The binder covers a stretch of beta sheet on a DUF2948 domain-containing protein from Alphaproteobacteria, along with the loops beside it. It is a 73-residue minibinder that starts with its second and third helices against this surface and its C-terminal tail along neighboring strands. All structures and outcomes here are computed predictions, and no experiment supports them.

Target sequence: MDIIKLHLFGKDDEDYNVLSSLIQDAAVPISEIKFELIRKQFIIVCSRYVWENKVRNKESMRVVSGVCFDNVLKVKKKNFPPKNSQHILNFLTAKRKENYVELIFSGEIIIKLEGNMISFRIDDLNKEWPTIFSPSHNLN

Starting binder: QSEADKKIEKFLSGDNGLAKYLYKQMEALVKKAEKDGDDKKVLEPKEHLLEALEQVKEFFEKHPGSADLSDEQ

A model of the two together, with the target as the first chain:
Amino acid sequence: MDIIKLHLFGKDDEDYNVLSSLIQDAAVPISEIKFELIRKQFIIVCSRYVWENKVRNKESMRVVSGVCFDNVLKVKKKNFPPKNSQHILNFLTAKRKENYVELIFSGEIIIKLEGNMISFRIDDLNKEWPTIFSPSHNLN
Amino acid sequence: QSEADKKIEKFLSGDNGLAKYLYKQMEALVKKAEKDGDDKKVLEPKEHLLEALEQVKEFFEKHPGSADLSDEQ
């Protein structure tokens, strides 16, 4: 079976459900979160568990992925760790509403993206690599 | 000290939380493979780490960010 780099675009509720599934329990270093105001882009880079490999009965793998959200006019944060803390966030889900998207992380940490018709692109940036660090809800 | 080691150290010396996270992941994987006597599962770990870091660098060069992400509670 060939290794396939993920490259997806999304904009509607179903697409956001797919995004949430793809990056569930992803490790998101706060240093790799950026907002480009002029380009209206919000960007994260994360280490995601390759969930699609479980469907294929393949070995546990992780891959580094970039997620770019477009049409973002404003970003708000709740319970966000101190800027210099080297925290690694644990991604839970993305919820789409009419005029915003909420990125929800463990520890009641929320990033709210405000804008109209916020779309996203997710790209795997490197080749997937073996891991011994599986998501916590399935560690046995 | 190899050329790969020097490049990795440059990534780790900055404020690069992803590099530090990925380095710890690589280190744990290599140690587990050594403990289990299964070195063949982890081929060229430093080269893989460098590929990931260089791809992330290239990604951000295509998406240069300048705005601080401030806390607006």
């Amino acid at each position: 079976m060939d290794i396939i780099k993920l490259h997806l675009f999304g904009k509607d509720d179903e697409d956001y459900n797919v995004l949430s599934s793809l990056i569930q329990d992803a490790a998101v270093p706060i240093s790799e979160i950026k907002f480009e105001l002029i380009r209206k882009q919000f960007i994260i880079v994360c280490s995601r568990y390759v969930w699609e490999n479980k469907v294929r009965n393949k070995e546990s793998m992780r891959v580094v992925s970039g997620v770019c959200f477009d049409n973002v006019l404003k970003v708000k944060k709740k319970n966000f760790p101190p800027k210099n803390s080297q925290h690694i966030l644990n991604f839970l889900t993305a919820k789409r509403k009419e005029n915003y998207v909420e990125l929800i992380f463990s520890g009641e940490i929320i990033i709210k993206l405000e804008g109209n018709m916020i779309s996203f692109r997710i790209d795997d940036l490197n080749k997937e690599w073996p891991t011994i660090f599986s998501p916590s809800h399935n560690l046995n | 000290q190899s050329e790969a080691d020097k490049k990795i150290e440059k990534f780790l010396s900055g404020d690069n939380g992803l590099a530090k996270y990925l380095y710890k992941q690589m280190e744990a994987l290599v140690k587990k493979a050594e403990k289990d006597g299964d070195d063949k599962k982890v081929l060229e770990p430093k080269e893989h780490l460098l590929e990931a870091l260089e791809q992330v660098k290239e990604f951000f060069e295509k998406h240069p960010g300048s705005a601080d992400l401030s806390d607006e509670q």

Each variant is made from, and compared with, the working design, meaning the best one so far. Substitutions are always in the binder, and the target's residues are marked as such.

## Variant 1: L43F

Loop residue L43 only grazes target W129. What does L43F, with its aromatic ring, do?

Result: The modelled interface deteriorates sharply, and the binder can no longer be placed reliably on the target. So slight an original contact does not explain so large an effect.

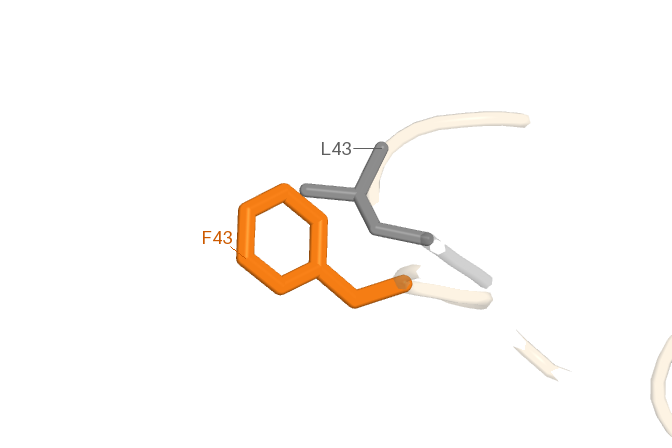
L43F, with no target residue near enough to draw; close-ups show the old side chain in gray, the new in orange and target residues in blue. Only one of the repeated predictions is pictured each time, with dashes for its possible hydrogen bonds; some don't hold up in repeat predictions, and the text doesn't count them.

## Variant 2: V56I

V56, in helix 3, rests on target V45. How does the extra carbon of V56I fare?

Result: It is disfavored by the calculation. I56 reaches target V64 too, but binder L69 loses target I33 and F42. Added bulk against the sheet may shift how the binder sits.

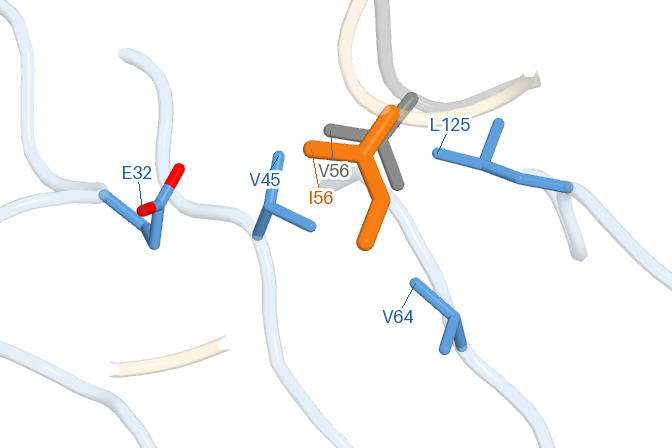
V56I among target E32, V45, V64 and L125.

## Variant 3: L18F and H48D

L18, in helix 2, touches target P29 and E32, while H48, in helix 3, meets target W129. What follows from L18F with H48D?

Result: The modelled interface deteriorates. F18 adds target V45, C46, S47 and V64, and D48 forms a salt bridge with target K127, but binder L29 loses target W129 and binder D68 its bridge to target K83. The gains may come at the expense of existing fit, though neither substitution can be singled out.

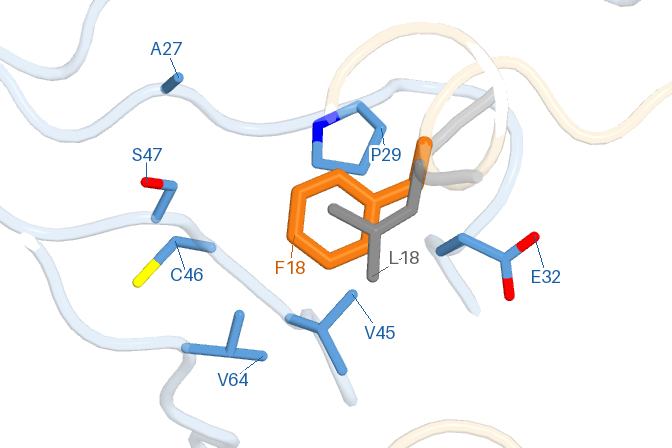
L18F with target P29, E32, V45, C46, S47 and V64.

## Variant 4: Q25K and Q73E

Q25, in helix 2, lies against target F133, and terminal Q73 brushes target K77. What if Q25K and Q73E give both a charge?

Result: The calculation disfavors the pair. Neither new residue holds a lasting contact, even though glutamate could in principle pair with target K77. Losing the contact with target F133 is a plausible cost.

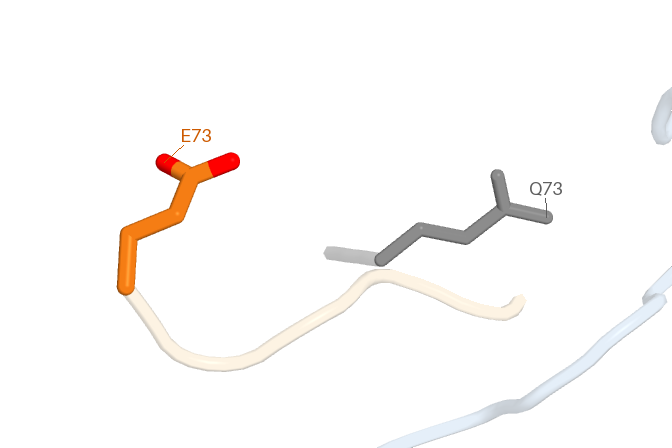
Q73E, with the old binder laid onto the new pose and no target residue near enough to draw.

## Variant 5: Y21W and A52V

Y21, in helix 2, sits against target A27, S47 and I88, and A52, in helix 3, against target N126. How does enlarging both, with Y21W and A52V, turn out?

Result: The pair is strongly disfavored by the calculation. W21 keeps the same partners and V52 adds target V64, while the tail's contacts rearrange. Crowding under the helices is one possible cause, from either position or both.

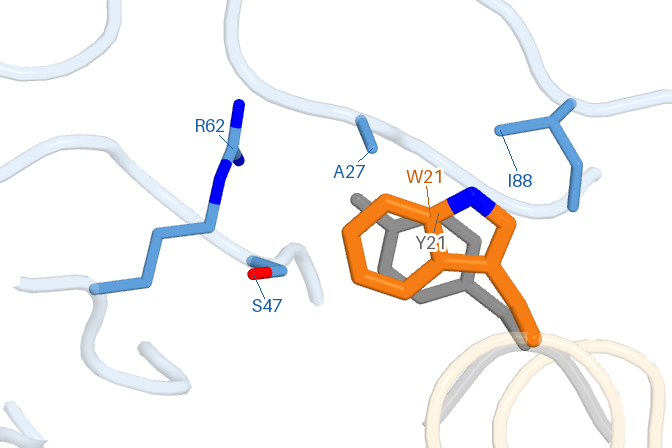
Y21W beside target A27, S47, R62 and I88.

## Variant 6: Y21F and F60S

Y21 touches target A27, S47 and I88, and F60, in helix 3, covers target E32, K34, I43 and V45. What comes of Y21F with F60S?

Result: The modelled interface is about as good as before, so the starting design stays. F21 adds target F133, and S60 trades ring packing for hydrogen bonds to target E32 and K34. Gains and losses may cancel.

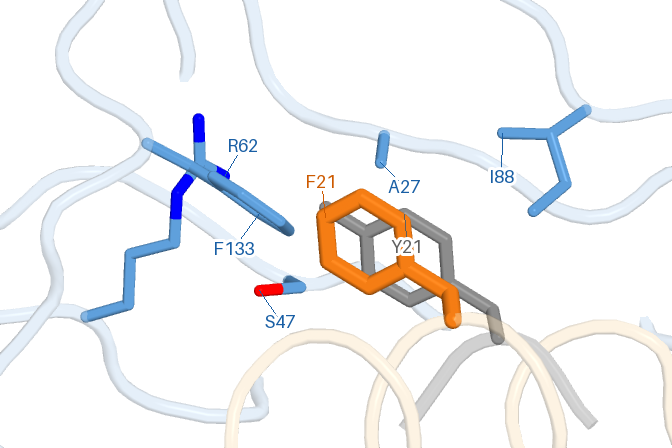
Y21F with target A27, S47, R62, I88 and F133.

## Variant 7: F60Y and A67S

F60 lies across target E32, K34, I43 and V45, and tail residue A67 pairs backbone to backbone with target F35. What happens when F60Y and A67S each add a hydroxyl?

Result: The modelled interface improves, and both enter the working design. Y60 hydrogen-bonds to target E32 while still covering target K34 and V45. S67 keeps the pairing and adds a hydrogen bond to the backbone of target F35. Adding polar bonds while preserving most of the fit probably helps, but the two contributions cannot be separated.

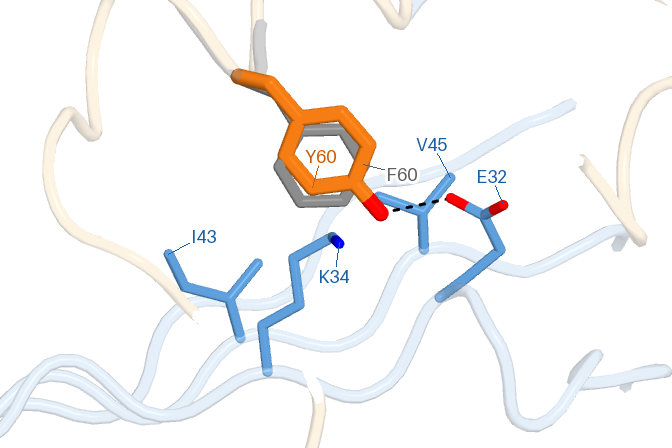
F60Y over target E32, K34, I43 and V45.

## Variant 8: Q25M and L69F

Q25 touches target F133, and tail residue L69 now nestles among target I33, F42 and F80. How are Q25M and L69F received?

Result: Together they are disfavored by the calculation. M25 adds target R62, and F69 gains target F35, V75 and K77 while leaving target F80. The contacts offer no clear explanation.

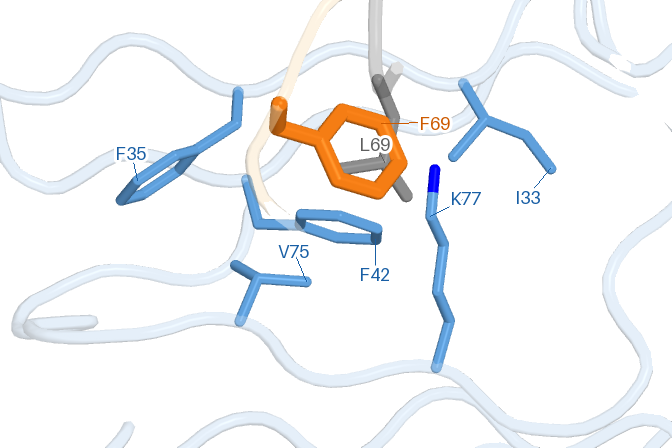
L69F among target I33, F35, F42, V75 and K77, with the old binder laid onto the new pose.

## Variant 9: Q25K

With Q25 still against target F133, what does Q25K do alone?

Result: The modelled interface deteriorates. K25 finds no stable partner, and binder A28 also loses target F133. This time the cost belongs to lysine, whose charge seems less suited to this aromatic neighbor than a neutral amide.

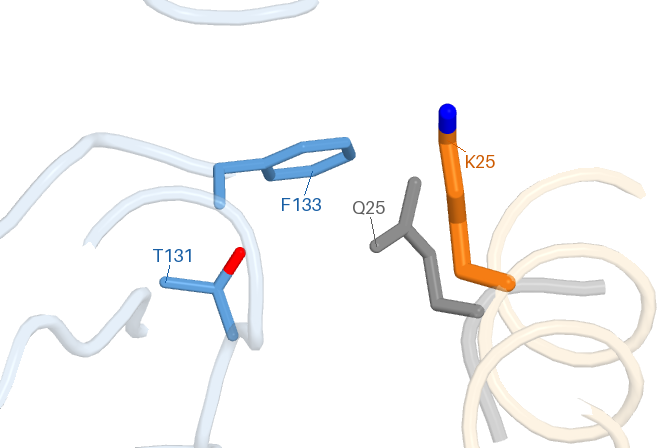
Q25K near target T131 and F133.

## Variant 10: S67N and L69P

S67 bonds to the backbone of target F35, and L69 contacts target I33, F42 and F80. What is the effect of S67N with L69P?

Result: The calculation disfavors this tail. N67 merely skims target E36, and P69 has no persistent contact. The likely cost is losing both the backbone pairing and the nonpolar anchor; proline also restricts the chain and has no backbone NH to donate.

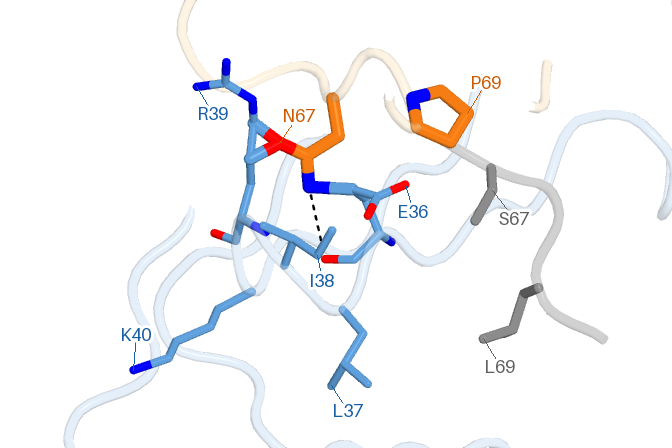
L69P and S67N with target E36, L37, I38, R39 and K40, the old binder laid onto the new pose.

## Variant 11: S66H and E72Q

In the tail, S66 touches target K34, and E72 touches target K74 and K76. Where do S66H and E72Q lead?

Result: The calculation shows no clear preference, and neither is kept. H66 spreads over target K34, F35, E36, Q41 and I43, and Q72 moves to target K77, while binder H63 loses target C68. Broader contact apparently brings no net gain.

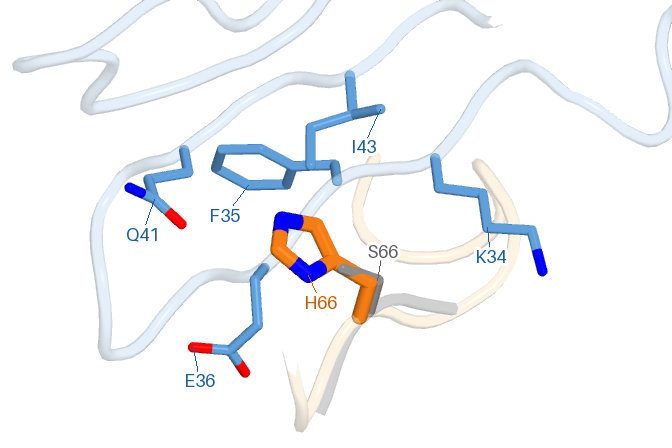
S66H against target K34, F35, E36, Q41 and I43.

## Variant 12: N16S and H63Y

N16, just before helix 2, hardly reaches target S31 and E32; H63, just after helix 3, rests on target I43 and C68. What do N16S and H63Y bring?

Result: The pair is favored by the calculation and carried forward. S16 and the backbone of binder L18 both hydrogen-bond to target E32, and Y63 adds target Q41. A shorter side chain may let the helix start settle against the carboxylate, and a larger ring may cover the sheet better; either could account for the gain.

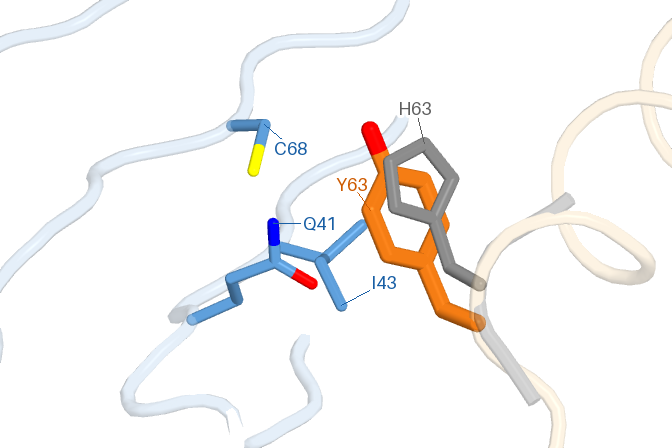
H63Y on target Q41, I43 and C68.

## Variant 13: L43V

L43 remains at the fringe of target W129. What about the smaller side chain of L43V?

Result: The modelled interface is essentially unchanged, and leucine stays. V43 makes the same glancing contact. The position seems to accept a smaller aliphatic residue far more readily than phenylalanine.

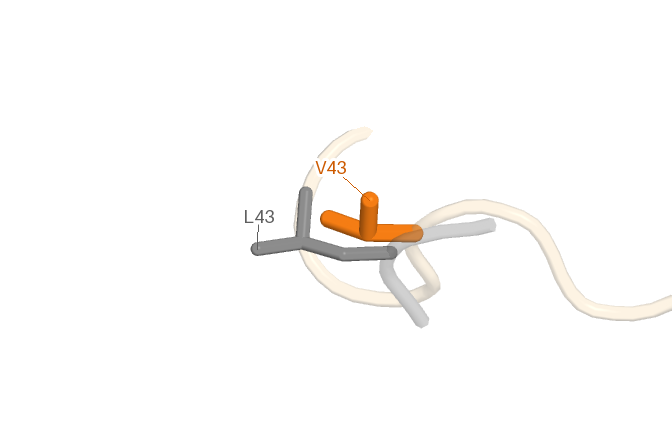
L43V, with no target residue close enough to show.

## Variant 14: G17S and E51D

The backbone of G17, in helix 2, hydrogen-bonds to target S31, while E51, in helix 3, brushes target N126 and K127. How do G17S and E51D fare?

Result: The modelled interface deteriorates. S17 bonds to target S31 and touches target Q86, but binder S16 and L18 lose their hydrogen bonds to target E32. D51 remains peripheral, so a disturbed helix start is the likelier cause, though G17S is not tested alone.

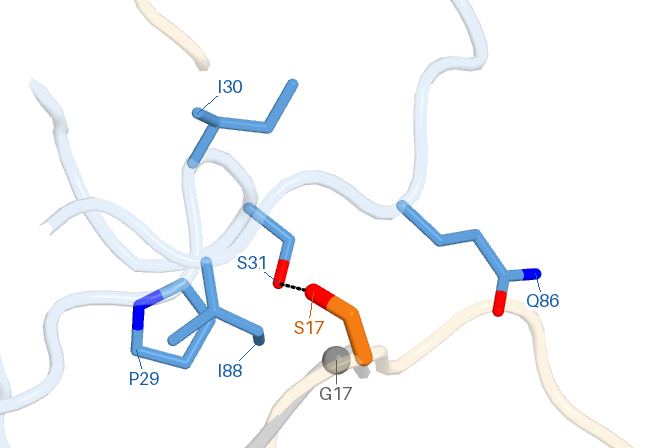
G17S beside target P29, I30, S31, Q86 and I88.

## Variant 15: D15H and D68W

Loop residue D15 now only grazes target S31, and D68 forms a salt bridge with target K34. What if D15H and D68W replace both acids?

Result: This variant is disfavored by the calculation. H15 stays marginal. W68 pairs with the backbone of target I33 and contacts target K34, F35, F42, V75 and K77, but binder S67 loses its backbone pairing with target F35. The large ring may pull the tail out of register.

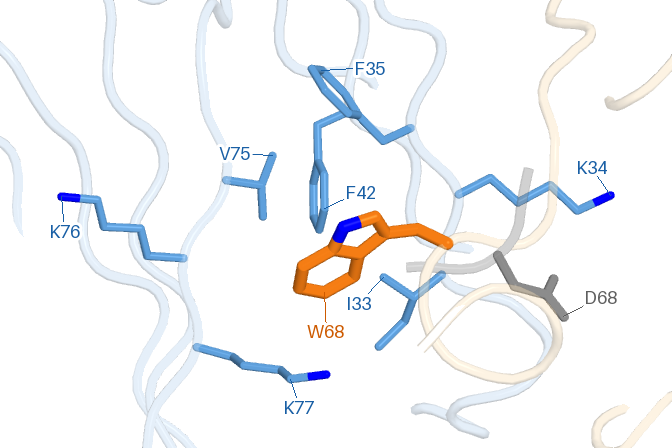
D68W among target I33, K34, F35, F42, V75 and K77.

## Variant 16: D68E

D68 still pairs with target K34. What does D68E, the same charge on a longer arm, do?

Result: The modelled interface holds about level, and aspartate is retained. E68 touches target S31 and gives up the salt bridge, which suggests that the bridge contributes little.

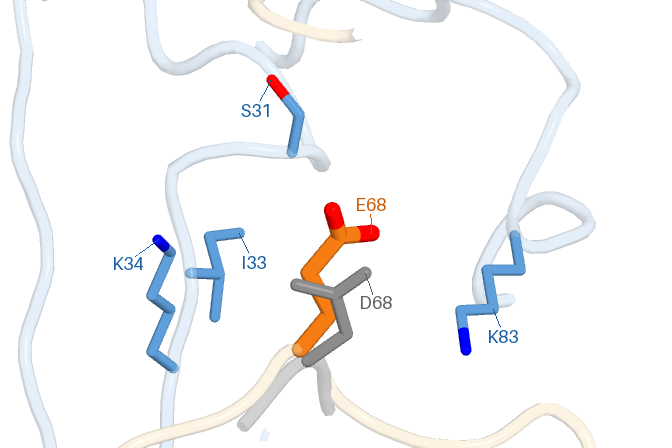
D68E near target S31, I33, K34 and K83.

## Variant 17: D71Q

Near the tail's end, D71 forms a salt bridge with target K77. What happens when D71Q removes its charge?

Result: The modelled interface improves, making this the working design. Q71 hydrogen-bonds to the backbone of target F35 and lies against target F35 and L37. Binder S66 now pairs with that same backbone, and binder K62 and P64 engage target R39. An amide can donate hydrogen bonds where a carboxylate cannot, which probably helps reseat the tail.

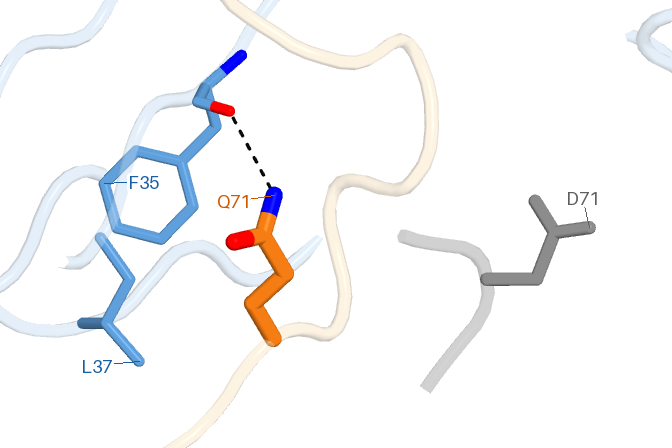
D71Q with target F35 and L37, the old binder laid onto the new pose.

## Variant 18: S66Q

S66 meets target F35 backbone to backbone. How does the longer side chain of S66Q play out?

Result: The calculation disfavors it. Q66 touches target K34, but the pairing disappears, along with the bonds from binder Q71 to target F35 and binder K62 to target R39. This tail arrangement seems to need a small residue here, whereas the earlier one tolerates histidine alongside E72Q.

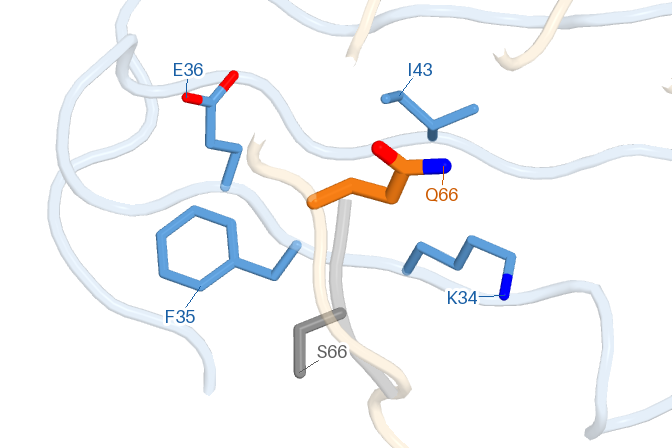
S66Q beside target K34, F35, E36 and I43.

## Variant 19: Q25N and Y60Q

Q25 touches target F133, while Y60 bonds to target E32 and covers target K34 and V45. What results from Q25N with Y60Q?

Result: The modelled interface deteriorates. N25 keeps its partner, but Q60 scarcely reaches any of tyrosine's. Unlike serine in variant 6, it gives up the ring without making hydrogen bonds in return, a likely cost, although Q25N may contribute.

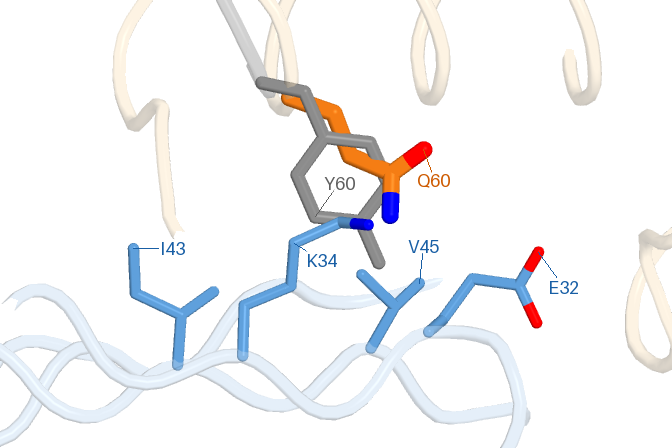
Y60Q with target E32, K34, I43 and V45.

## The resulting design

The best design is variant 17, which carries N16S, F60Y, H63Y, A67S and D71Q. Its interface is confidently predicted, and the calculation favors it over the start by a large margin.

Final binder: QSEADKKIEKFLSGDSGLAKYLYKQMEALVKKAEKDGDDKKVLEPKEHLLEALEQVKEFYEKYPGSSDLSQEQ

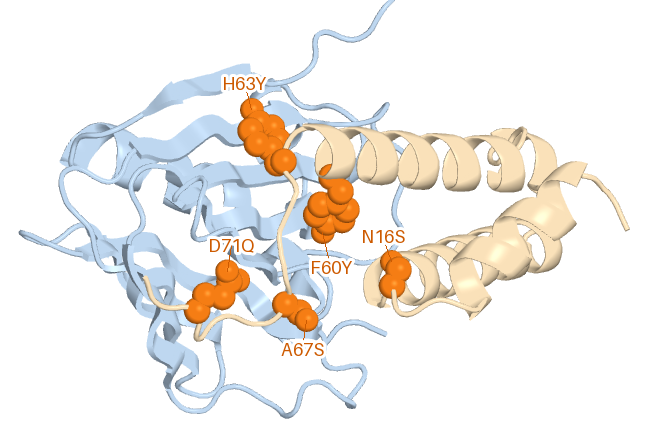
The whole final complex, with the target pale blue, the binder pale orange and the side chains that differ from the start as orange spheres.

## What does this target want from a binder?

The predictions favor a closely fitted, largely nonpolar helical face. Binder L18 covers target P29, Y21 meets target A27, S47 and I88, and L22, V56 and F59 together cover target I43, V45 and V64. Every variant that enlarges binder position 18, 21, 52 or 56 is disfavored, though only V56I is tested alone. Binder Q25, A28, L29 and K32 line the target loop from W129 to F133, with neutral glutamine preferred to lysine at position 25.

Around that core, the favored designs offer hydrogen bonds to target E32 from serine at binder position 16, the backbone at 18 and tyrosine at 60. They keep glycine at 17 and lay a tyrosine at 63 over target I43 and C68.

In the tail, the predictions favor small serines at 66 and 67, leucine at 69 and glutamine at 71, an arrangement that bonds to the backbone of target F35. They argue against an aromatic ring at binder position 43, against substitutions that release the tail's anchors, and against adding bulk merely to touch more of the target.